Nanobody design against a Mesorhizobium DUF982 protein

The starting design is a 117-residue nanobody that sits across a helical face and a neighbouring short strand of its target, a DUF982 domain-containing protein from Mesorhizobium.

Target sequence: MNCDRDGSRHSSSERITPLRRCCLRSQGVAVMRDEQFDIPVTIESERIGRPLAVTRTVQAASLLVDKWPDEKRGPKYRAALKAMMDAMEQRRAVGSARRAFAAAAKEADVFVREGRH

Starting nanobody: QVQLVESGGGLVQAGGSLRLSCAASGITVSEYFMAWYRQDPGKQRALVARIFRRGRTDYDDSVKGRFTISRDNAKNTVHLQMNSLKPEDTAVYYCNAASLSRLLFYWGQGTQVTVSS

Here is the predicted structure of the unmutated complex.
């Protein structure tokens, strides 16, 4: 039984039948998945002192959250973080999130390349 | 058991203010990336404001300077102070807690904000 489909039609918690209420996912916990990029995004890293190949959604999100300089957090940075979170919730294609991350790297002037070569 | 409970929404005239609160249980808000999202009918949830584990904040451009996210660790709550409200700010606002290391999102049930002309 596909609880997600049925739960979306009865959104009031007081009026949701027990079966549909068990499948409601609009509140509570959602499991994220760490996804591999279709191609790497290579960026400069001042902390590492060499280019860093970014290959996974959690890796990209962690860089954005923990390692991104404050002065480089413009519109592309915000779009990239949202895109990574959306991709890990499976609400966005991983390739779309990767392109958003590449754009954030370009905004921050740390972009090296997309791809292995 | 994790719960995020939003409060403080309601009807307000344009130019007015509201303060949203998110009371958390089952998690410690300082260990999570806490955020406020909004949802318009037929659209995906959009980030409004985020407060990172170390206290740094980030905002959507449309609310910057008008909204302030804050965290009260003693009360285990997160707030969104919404000033200079516009009819365009009308939406359901959701509290979100994210852990990249646990690969989990938690969502509240939402609180309605309606800004009249």
């Amino acid at each position: 039984m596909n609880c997600d489909r049925d739960g979306s039609r009865h959104s009031s918690s007081e009026r949701i039948t027990p079966l549909r209420r068990c499948c409601l996912r609009s509140q509570g916990v959602a499991v994220m998945r760490d996804e591999q990029f279709d191609i790497p995004v290579t960026i400069e890293s001042e902390r590492i002192g060499r280019p860093l190949a970014v290959t996974r959604t959690v890796q990209a999100a962690s860089l954005l959250v923990d390692k991104w300089p404050d002065e480089k957090r413009g519109p592309k940075y915000r779009a990239a973080l949202k895109a990574m979170m959306d991709a890990m919730e499976q609400r966005r294609a991983v390739g779309s999130a990767r392109r958003a991350f590449a754009a954030a790297a370009k905004e921050a002037d740390v972009f090296v390349r997309e791809g292995r070569h | 058991q994790v719960q995020l409970v939003e409060s403080g929404g309601g009807l307000v005239q344009a130019g007015g203010s509201l303060r949203l609160s998110c009371a958390a249980s089952g998690i410690t808000v300082s260990e999570y990336f806490m955020a406020w999202y909004r949802q318009d009918p037929g659209k995906q949830r959009a980030l409004v404001a985020r407060i990172f584990r170390r206290g740094r904040t980030d905002y959507d451009d449309s609310v910057k300077g008008r909204f302030t996210i804050s965290r009260d660790n003693a009360k285990n709550t997160v707030h969104l102070q919404m000033n200079s409200l516009k009819p365009e700010d009308t939406a359901v606002y959701y509290c979100n807690a994210a852990s990249l290391s646990r690969l989990l999102f938690y969502w509240g049930q939402g609180t309605q904000v309606t800004v009249s002309s």

Residues are numbered sequentially along each chain, not by an antibody scheme. All structures and changes in binding described here are predictions, not measurements.

The binder's CDR3 runs alongside the target's strand, where L103, F105 and the framework residue W107 form backbone hydrogen bonds with target M32, A30 and G28, respectively. Binder L100 rests on the helices at target A61, M85 and M88, while F33 in CDR1 and F52 in CDR2 both meet target V65. Binder R53, R56 and D61 add salt bridges to target D66, D70 and R78.

1. The variant F52->N puts a small polar amide in place of the CDR2 phenylalanine that lies against target V65 and L81. It ranks worse than the starting design. No reliable pose emerges, so the new contacts are unknown, but asparagine is plausibly a poor partner for two aliphatic side chains.

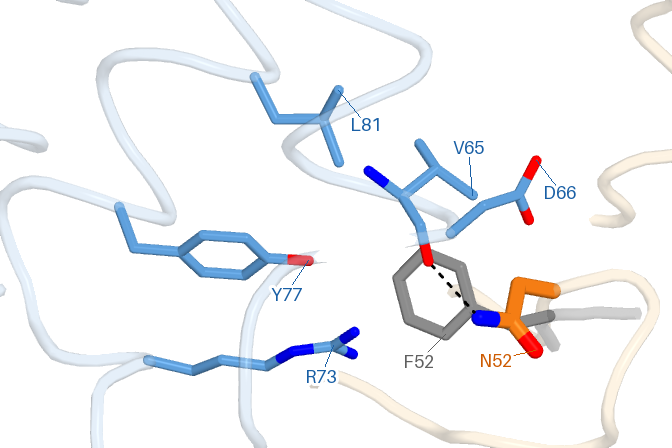
Binder F52->N near target V65, D66, R73, Y77 and L81, with the old side chain in gray, the new one in orange and target residues in blue. Only one of the repeated predictions is pictured each time, with dashes for its possible hydrogen bonds; only those that persist from model to model count as bonds in the text.

2. F52->Y keeps the ring that covers target V65 and L81 and adds a hydroxyl at its tip. This variant is predicted to bind more weakly than the starting design. Its placement on the target is uncertain. One possibility is that the site lacks room or a hydrogen-bond partner for the hydroxyl, so that being aromatic is not enough.

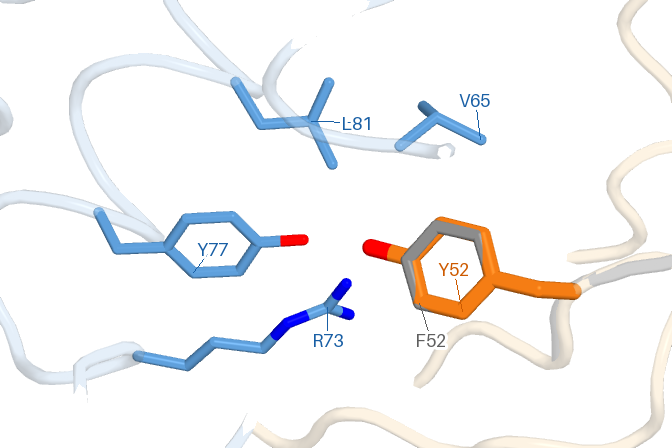
Binder F52->Y laid onto the earlier design's pose, beside target V65, R73, Y77 and L81.

3. L103->K gives a positive charge to a CDR3 position where leucine touches target M32 and shares a backbone hydrogen bond with it. The modelled interaction gets much stronger, and this becomes the best design so far. Lysine keeps both contacts with M32, extends along target V58 and D34, and forms a salt bridge with D34. Elsewhere, binder R45 pairs with target E89 and binder F105 reaches target M88. Lysine probably suits the site because its hydrocarbon stem does the work of leucine while its amine meets an acidic loop residue.

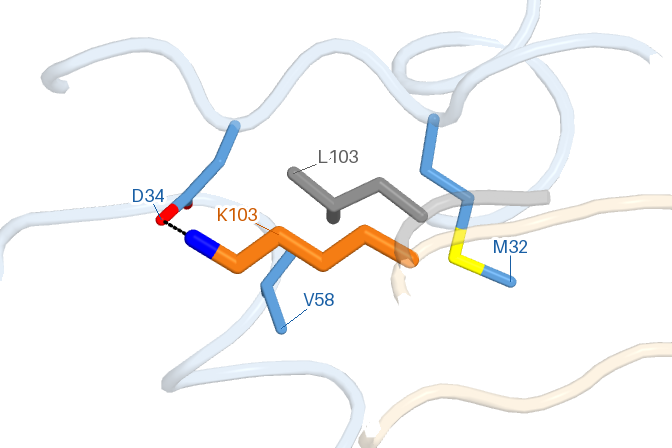
Binder L103->K with target M32, D34 and V58.

4. With K103 carried forward, F52->N again removes the ring from target V65 and L81. The variant ranks far worse than the best design so far. Asparagine makes a hydrogen bond to the backbone of target V65, but the hydrophobic packing at this position is gone, as is the salt bridge from binder R45 to target E89. A polar contact, which must compete with water, seems a poor trade for covering this nonpolar patch.

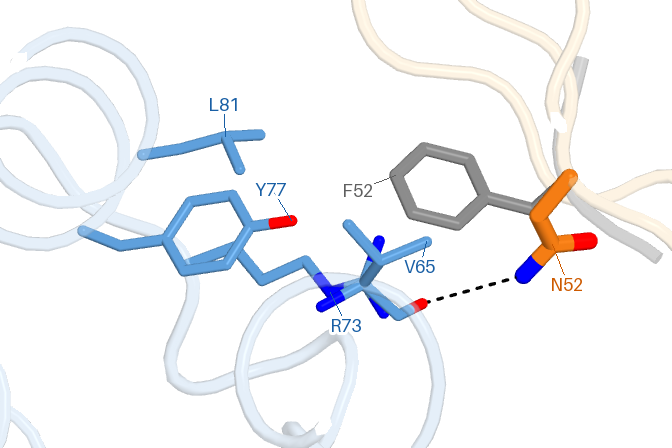
Binder F52->N among target V65, R73, Y77 and L81.

5. F52->L/A98->I replaces the ring on target V65 and L81 with an aliphatic side chain and enlarges a CDR3 alanine that only grazes target M32. Together the mutations are predicted to impair binding severely. Binder I98 reaches target M85, but L52 leaves its patch and merely brushes target R73 and Y77. The lost packing is a likely cause, although the two mutations cannot be separated here.

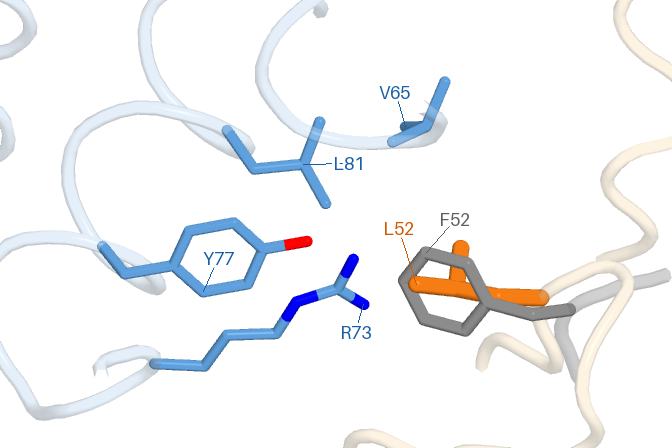
Binder F52->L with target V65, R73, Y77 and L81.

6. L100->F enlarges a CDR3 leucine that, in the best design so far, touches target M32, A61, V65 and M88. The variant is predicted to bind more tightly, and F100 is kept along with K103. The ring gives up target M88 but retains the others and adds target V58, S62 and M85. Smaller rearrangements follow: the backbone of binder Y59 gains a hydrogen bond to target R78, and binder Q109 leaves target Q27. A broad, flat side chain appears to fill this mostly hydrophobic helical surface better than leucine does.

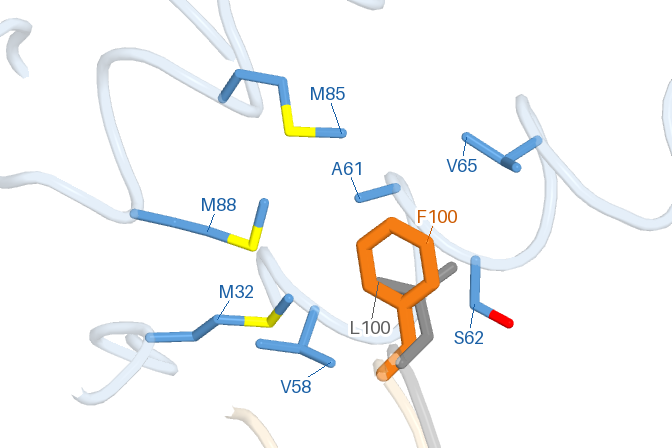
Binder L100->F with target M32, V58, A61, S62, V65, M85 and M88.

7. F100->H/K103->I places a polar ring where phenylalanine covers the surface around target A61, V65 and M85, and a branched hydrophobe where lysine pairs with target D34. The modelled interaction gets far weaker. The binder cannot be placed with confidence, so any explanation rests on chemistry. Isoleucine cannot form the salt bridge, and histidine is costlier to bury than phenylalanine; either or both may be responsible.

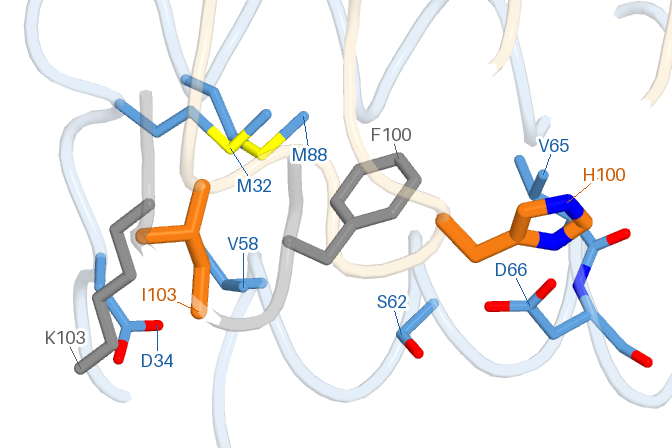
Binder F100->H/K103->I laid onto the earlier design's pose, with target M32, D34, V58, S62, V65, D66 and M88.

8. F52->N is now made in the design carrying F100 and K103, where the phenylalanine still rests on target V65 and L81. The mutation is predicted to be deleterious. Asparagine makes only glancing contact with target V65 and D66, and binder D58 and Y59 both lose their polar links to target R78. Binder R50 moves against V65 and binder Q44 hydrogen-bonds to target K82, apparently without making up for the missing ring.

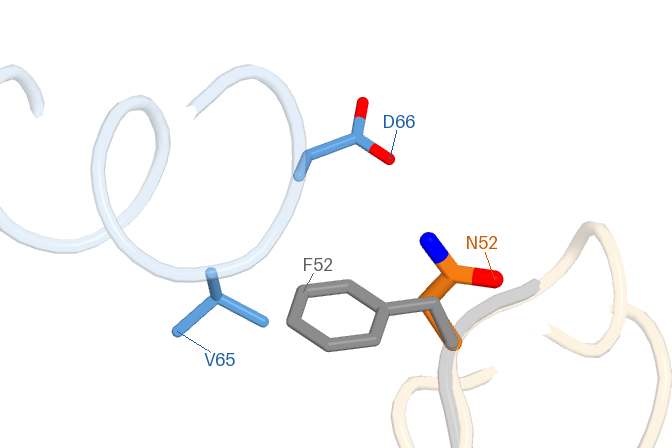
Binder F52->N near target V65 and D66, with the old binder laid onto the new pose.

9. R56->Y/Y106->G changes a CDR2 arginine that lies against the like-charged target R73 and removes a CDR3 side chain that covers target V29. This variant ranks far worse. The binder adopts a different pose, with Y56 against target Y77 and R78 and G106 just reaching target L24. Glycine may loosen the stretch of CDR3 that pairs with the target's strand, but with both mutations present and the pose changed, neither can be singled out.

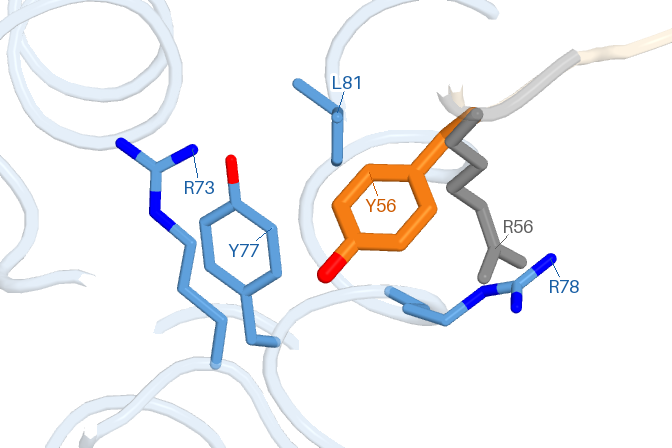
Binder R56->Y near target R73, Y77, R78 and L81, with the old binder laid onto the new pose.

10. K103->W substitutes a large aromatic group for the lysine that bridges to target D34 and hydrogen-bonds to the backbone of target M32. Binding is predicted to be much weaker. No dependable pose is found. Tryptophan has no charge to offer D34, and its rigid bulk may fit poorly where the two backbones meet.

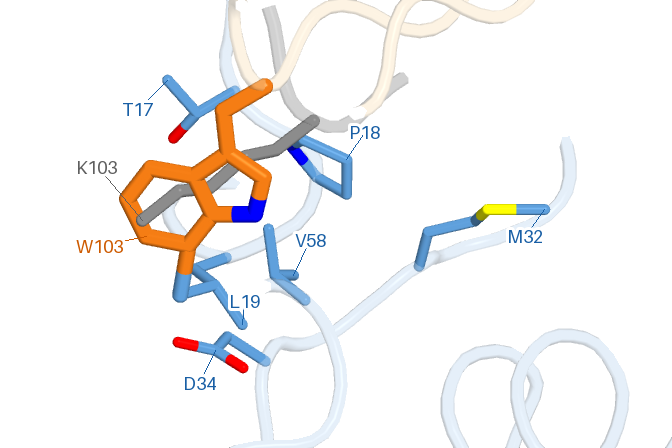
Binder K103->W with target T17, P18, L19, M32, D34 and V58.

11. R50->T/D58->L removes two CDR2 charges: an arginine that skims target M85 and an aspartate that forms a salt bridge with target R78. The pair is predicted to impair binding. Binder T50 has no consistent contact, while L58 lies against target Y77 and R78. The hydrogen bond from binder Y59 to R78 disappears, and binder R45 comes close to the like-charged target R91. Losing polar contacts to R78 could explain the result, though the mutation at position 50 may contribute.

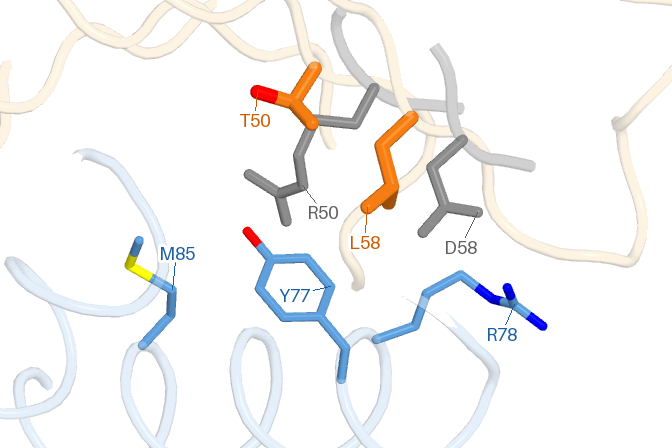
Binder R50->T/D58->L with target Y77, R78 and M85.

12. F52->L, this time alone, puts a smaller hydrophobe in place of the ring spanning target V65 and L81. It ranks worse than the best design so far. Leucine holds on to V65 but not L81. Nearby salt bridges rearrange, with binder D58 moving from target R78 to R73 and binder R56 pairing with target D70. Taken with the asparagine and tyrosine variants, this suggests that the site needs both the reach of a ring and a wholly nonpolar tip.

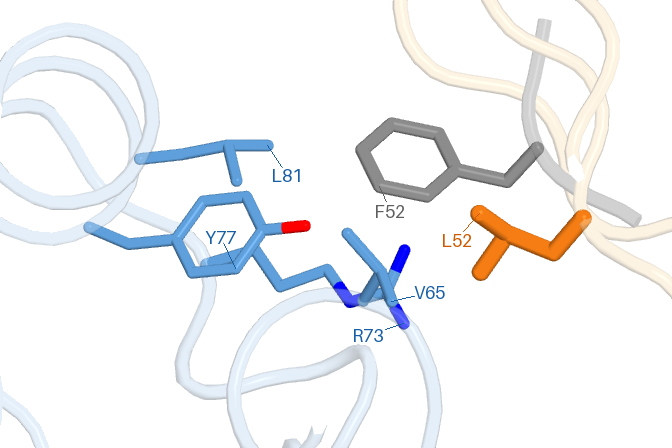
Binder F52->L beside target V65, R73, Y77 and L81.

13. F105->Y adds a hydroxyl to a CDR3 ring that sits among target M32, M85 and E89, at a position whose backbone pairs with target A30. The mutation is predicted to be strongly deleterious. Tyrosine keeps these contacts and also leans on A30, while binder L104 loses touch with target V29. Such small changes do not account for so large an effect. The cost of burying a hydroxyl beside the methionines is one possible reason.

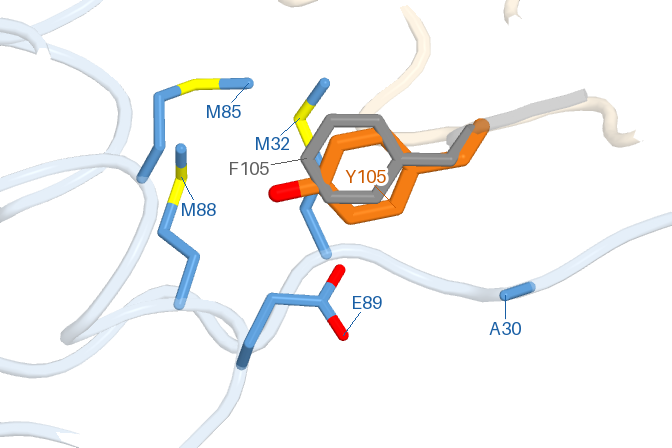
Binder F105->Y with target A30, M32, M85, M88 and E89.

14. R53->Y/F100->V replaces the CDR2 arginine paired with target D66 and shrinks the side chain covering target M32, V58, A61, S62, V65 and M85. The modelled interaction becomes much weaker. Binder Y53 hardly reaches D66, and V100 retains only M32, A61 and S62. Binder K103, although unchanged, also loses its salt bridge to target D34. Reduced packing and broken charge pairs probably both count, in unknown proportion.

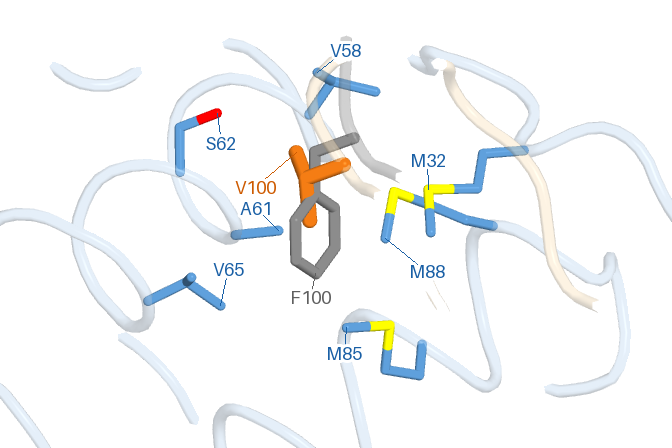
Binder F100->V with target M32, V58, A61, S62, V65, M85 and M88.

15. F33->L/S99->D trims the CDR1 residue that touches target V65 and puts a negative charge at a CDR3 position on the fringe of target M32. The combination is predicted to improve binding, and both mutations join the best design so far. Binder L33 still contacts V65, and D99 remains as marginal as the serine was. The contacts do not explain the gain or show which mutation supplies it.

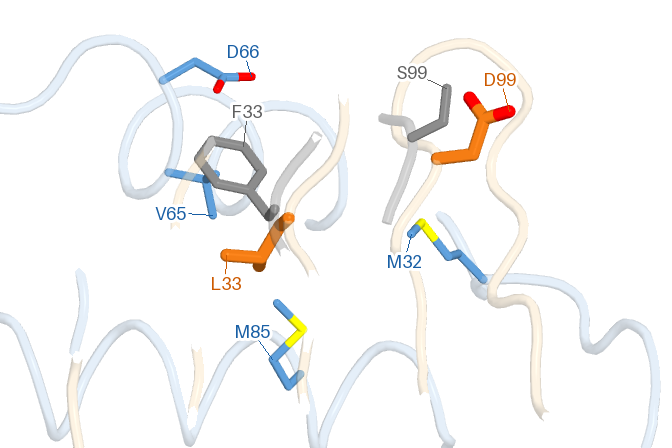
Binder F33->L/S99->D with target M32, V65, D66 and M85.

16. F52->S/K103->Y puts a small polar residue in place of the ring on target V65 and L81, and an aromatic one in place of the lysine on target M32, D34 and V58. It ranks far worse than the best design so far. The pose shifts, and binder S52 finds no stable partner. Binder Y103 touches D34 and V58 but has neither the salt bridge nor the backbone bond to M32, and binder R45 parts from target E89. Both positions have been sensitive in other variants, so each mutation may contribute.

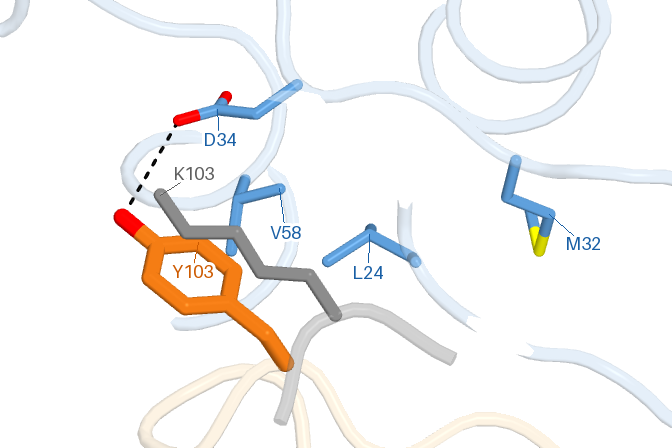
Binder K103->Y with target L24, M32, D34 and V58.

17. K103->D shortens the side chain that lies along target M32 and V58 and reverses the charge facing target D34. This variant is predicted to bind far more weakly. Aspartate keeps only a faint contact with V58, and the backbone bond to M32 is gone. As the pose shifts, binder F100 loses target M32 and V58, and binder L104 loses target V29. Repulsion from D34, together with the loss of lysine's long stem, probably unsettles the neighbouring part of CDR3.

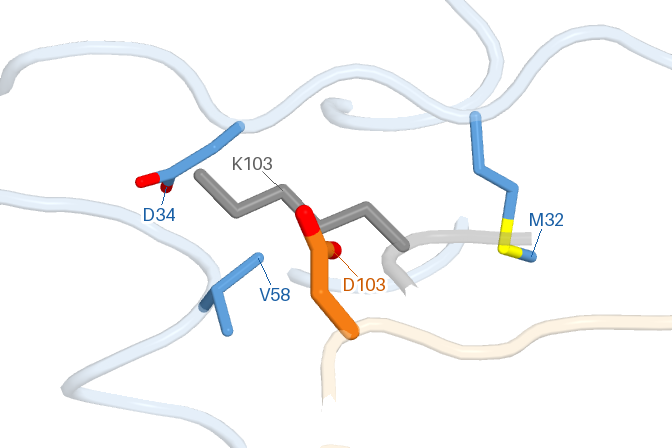
Binder K103->D with target M32, D34 and V58.

The best design overall is variant 15, which carries F33->L/S99->D/L100->F/L103->K. It ranks far better than the starting design, and its interface is predicted with confidence.

Final nanobody: QVQLVESGGGLVQAGGSLRLSCAASGITVSEYLMAWYRQDPGKQRALVARIFRRGRTDYDDSVKGRFTISRDNAKNTVHLQMNSLKPEDTAVYYCNAADFSRKLFYWGQGTQVTVSS

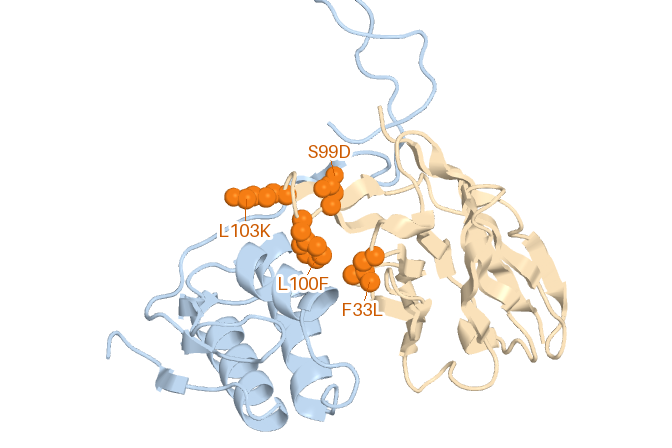
The whole final complex, with the target in pale blue, the binder in pale orange and the side chains of F33->L/S99->D/L100->F/L103->K as orange spheres.

The predictions favor a binder whose CDR3 and adjoining framework pair with the target backbone at G28, A30 and M32, with binder L104 and Y106 covering the strand's valines. At binder position 103 they favor lysine, whose long stem and positive tip suit target M32, V58 and D34. They also favor phenylalanine at three binder positions: 52 over target V65 and L81, 100 across the helical surface around target A61 and M85, and 105 among target M32, M85 and M88. Salt bridges from binder R53 to target D66 and from binder R45 to target E89 accompany this core, though their individual worth is untested. Binder L33 and D99 are supported only as a pair.

The predictions argue against adding a hydroxyl to the binder's ring at 52 or 105, putting a smaller or polar residue at 52, and placing an acidic or bulky uncharged residue at 103. Histidine or valine at 100, glycine at 106 and removal of the CDR2 charges also warrant caution, although that evidence comes only from variants with paired mutations.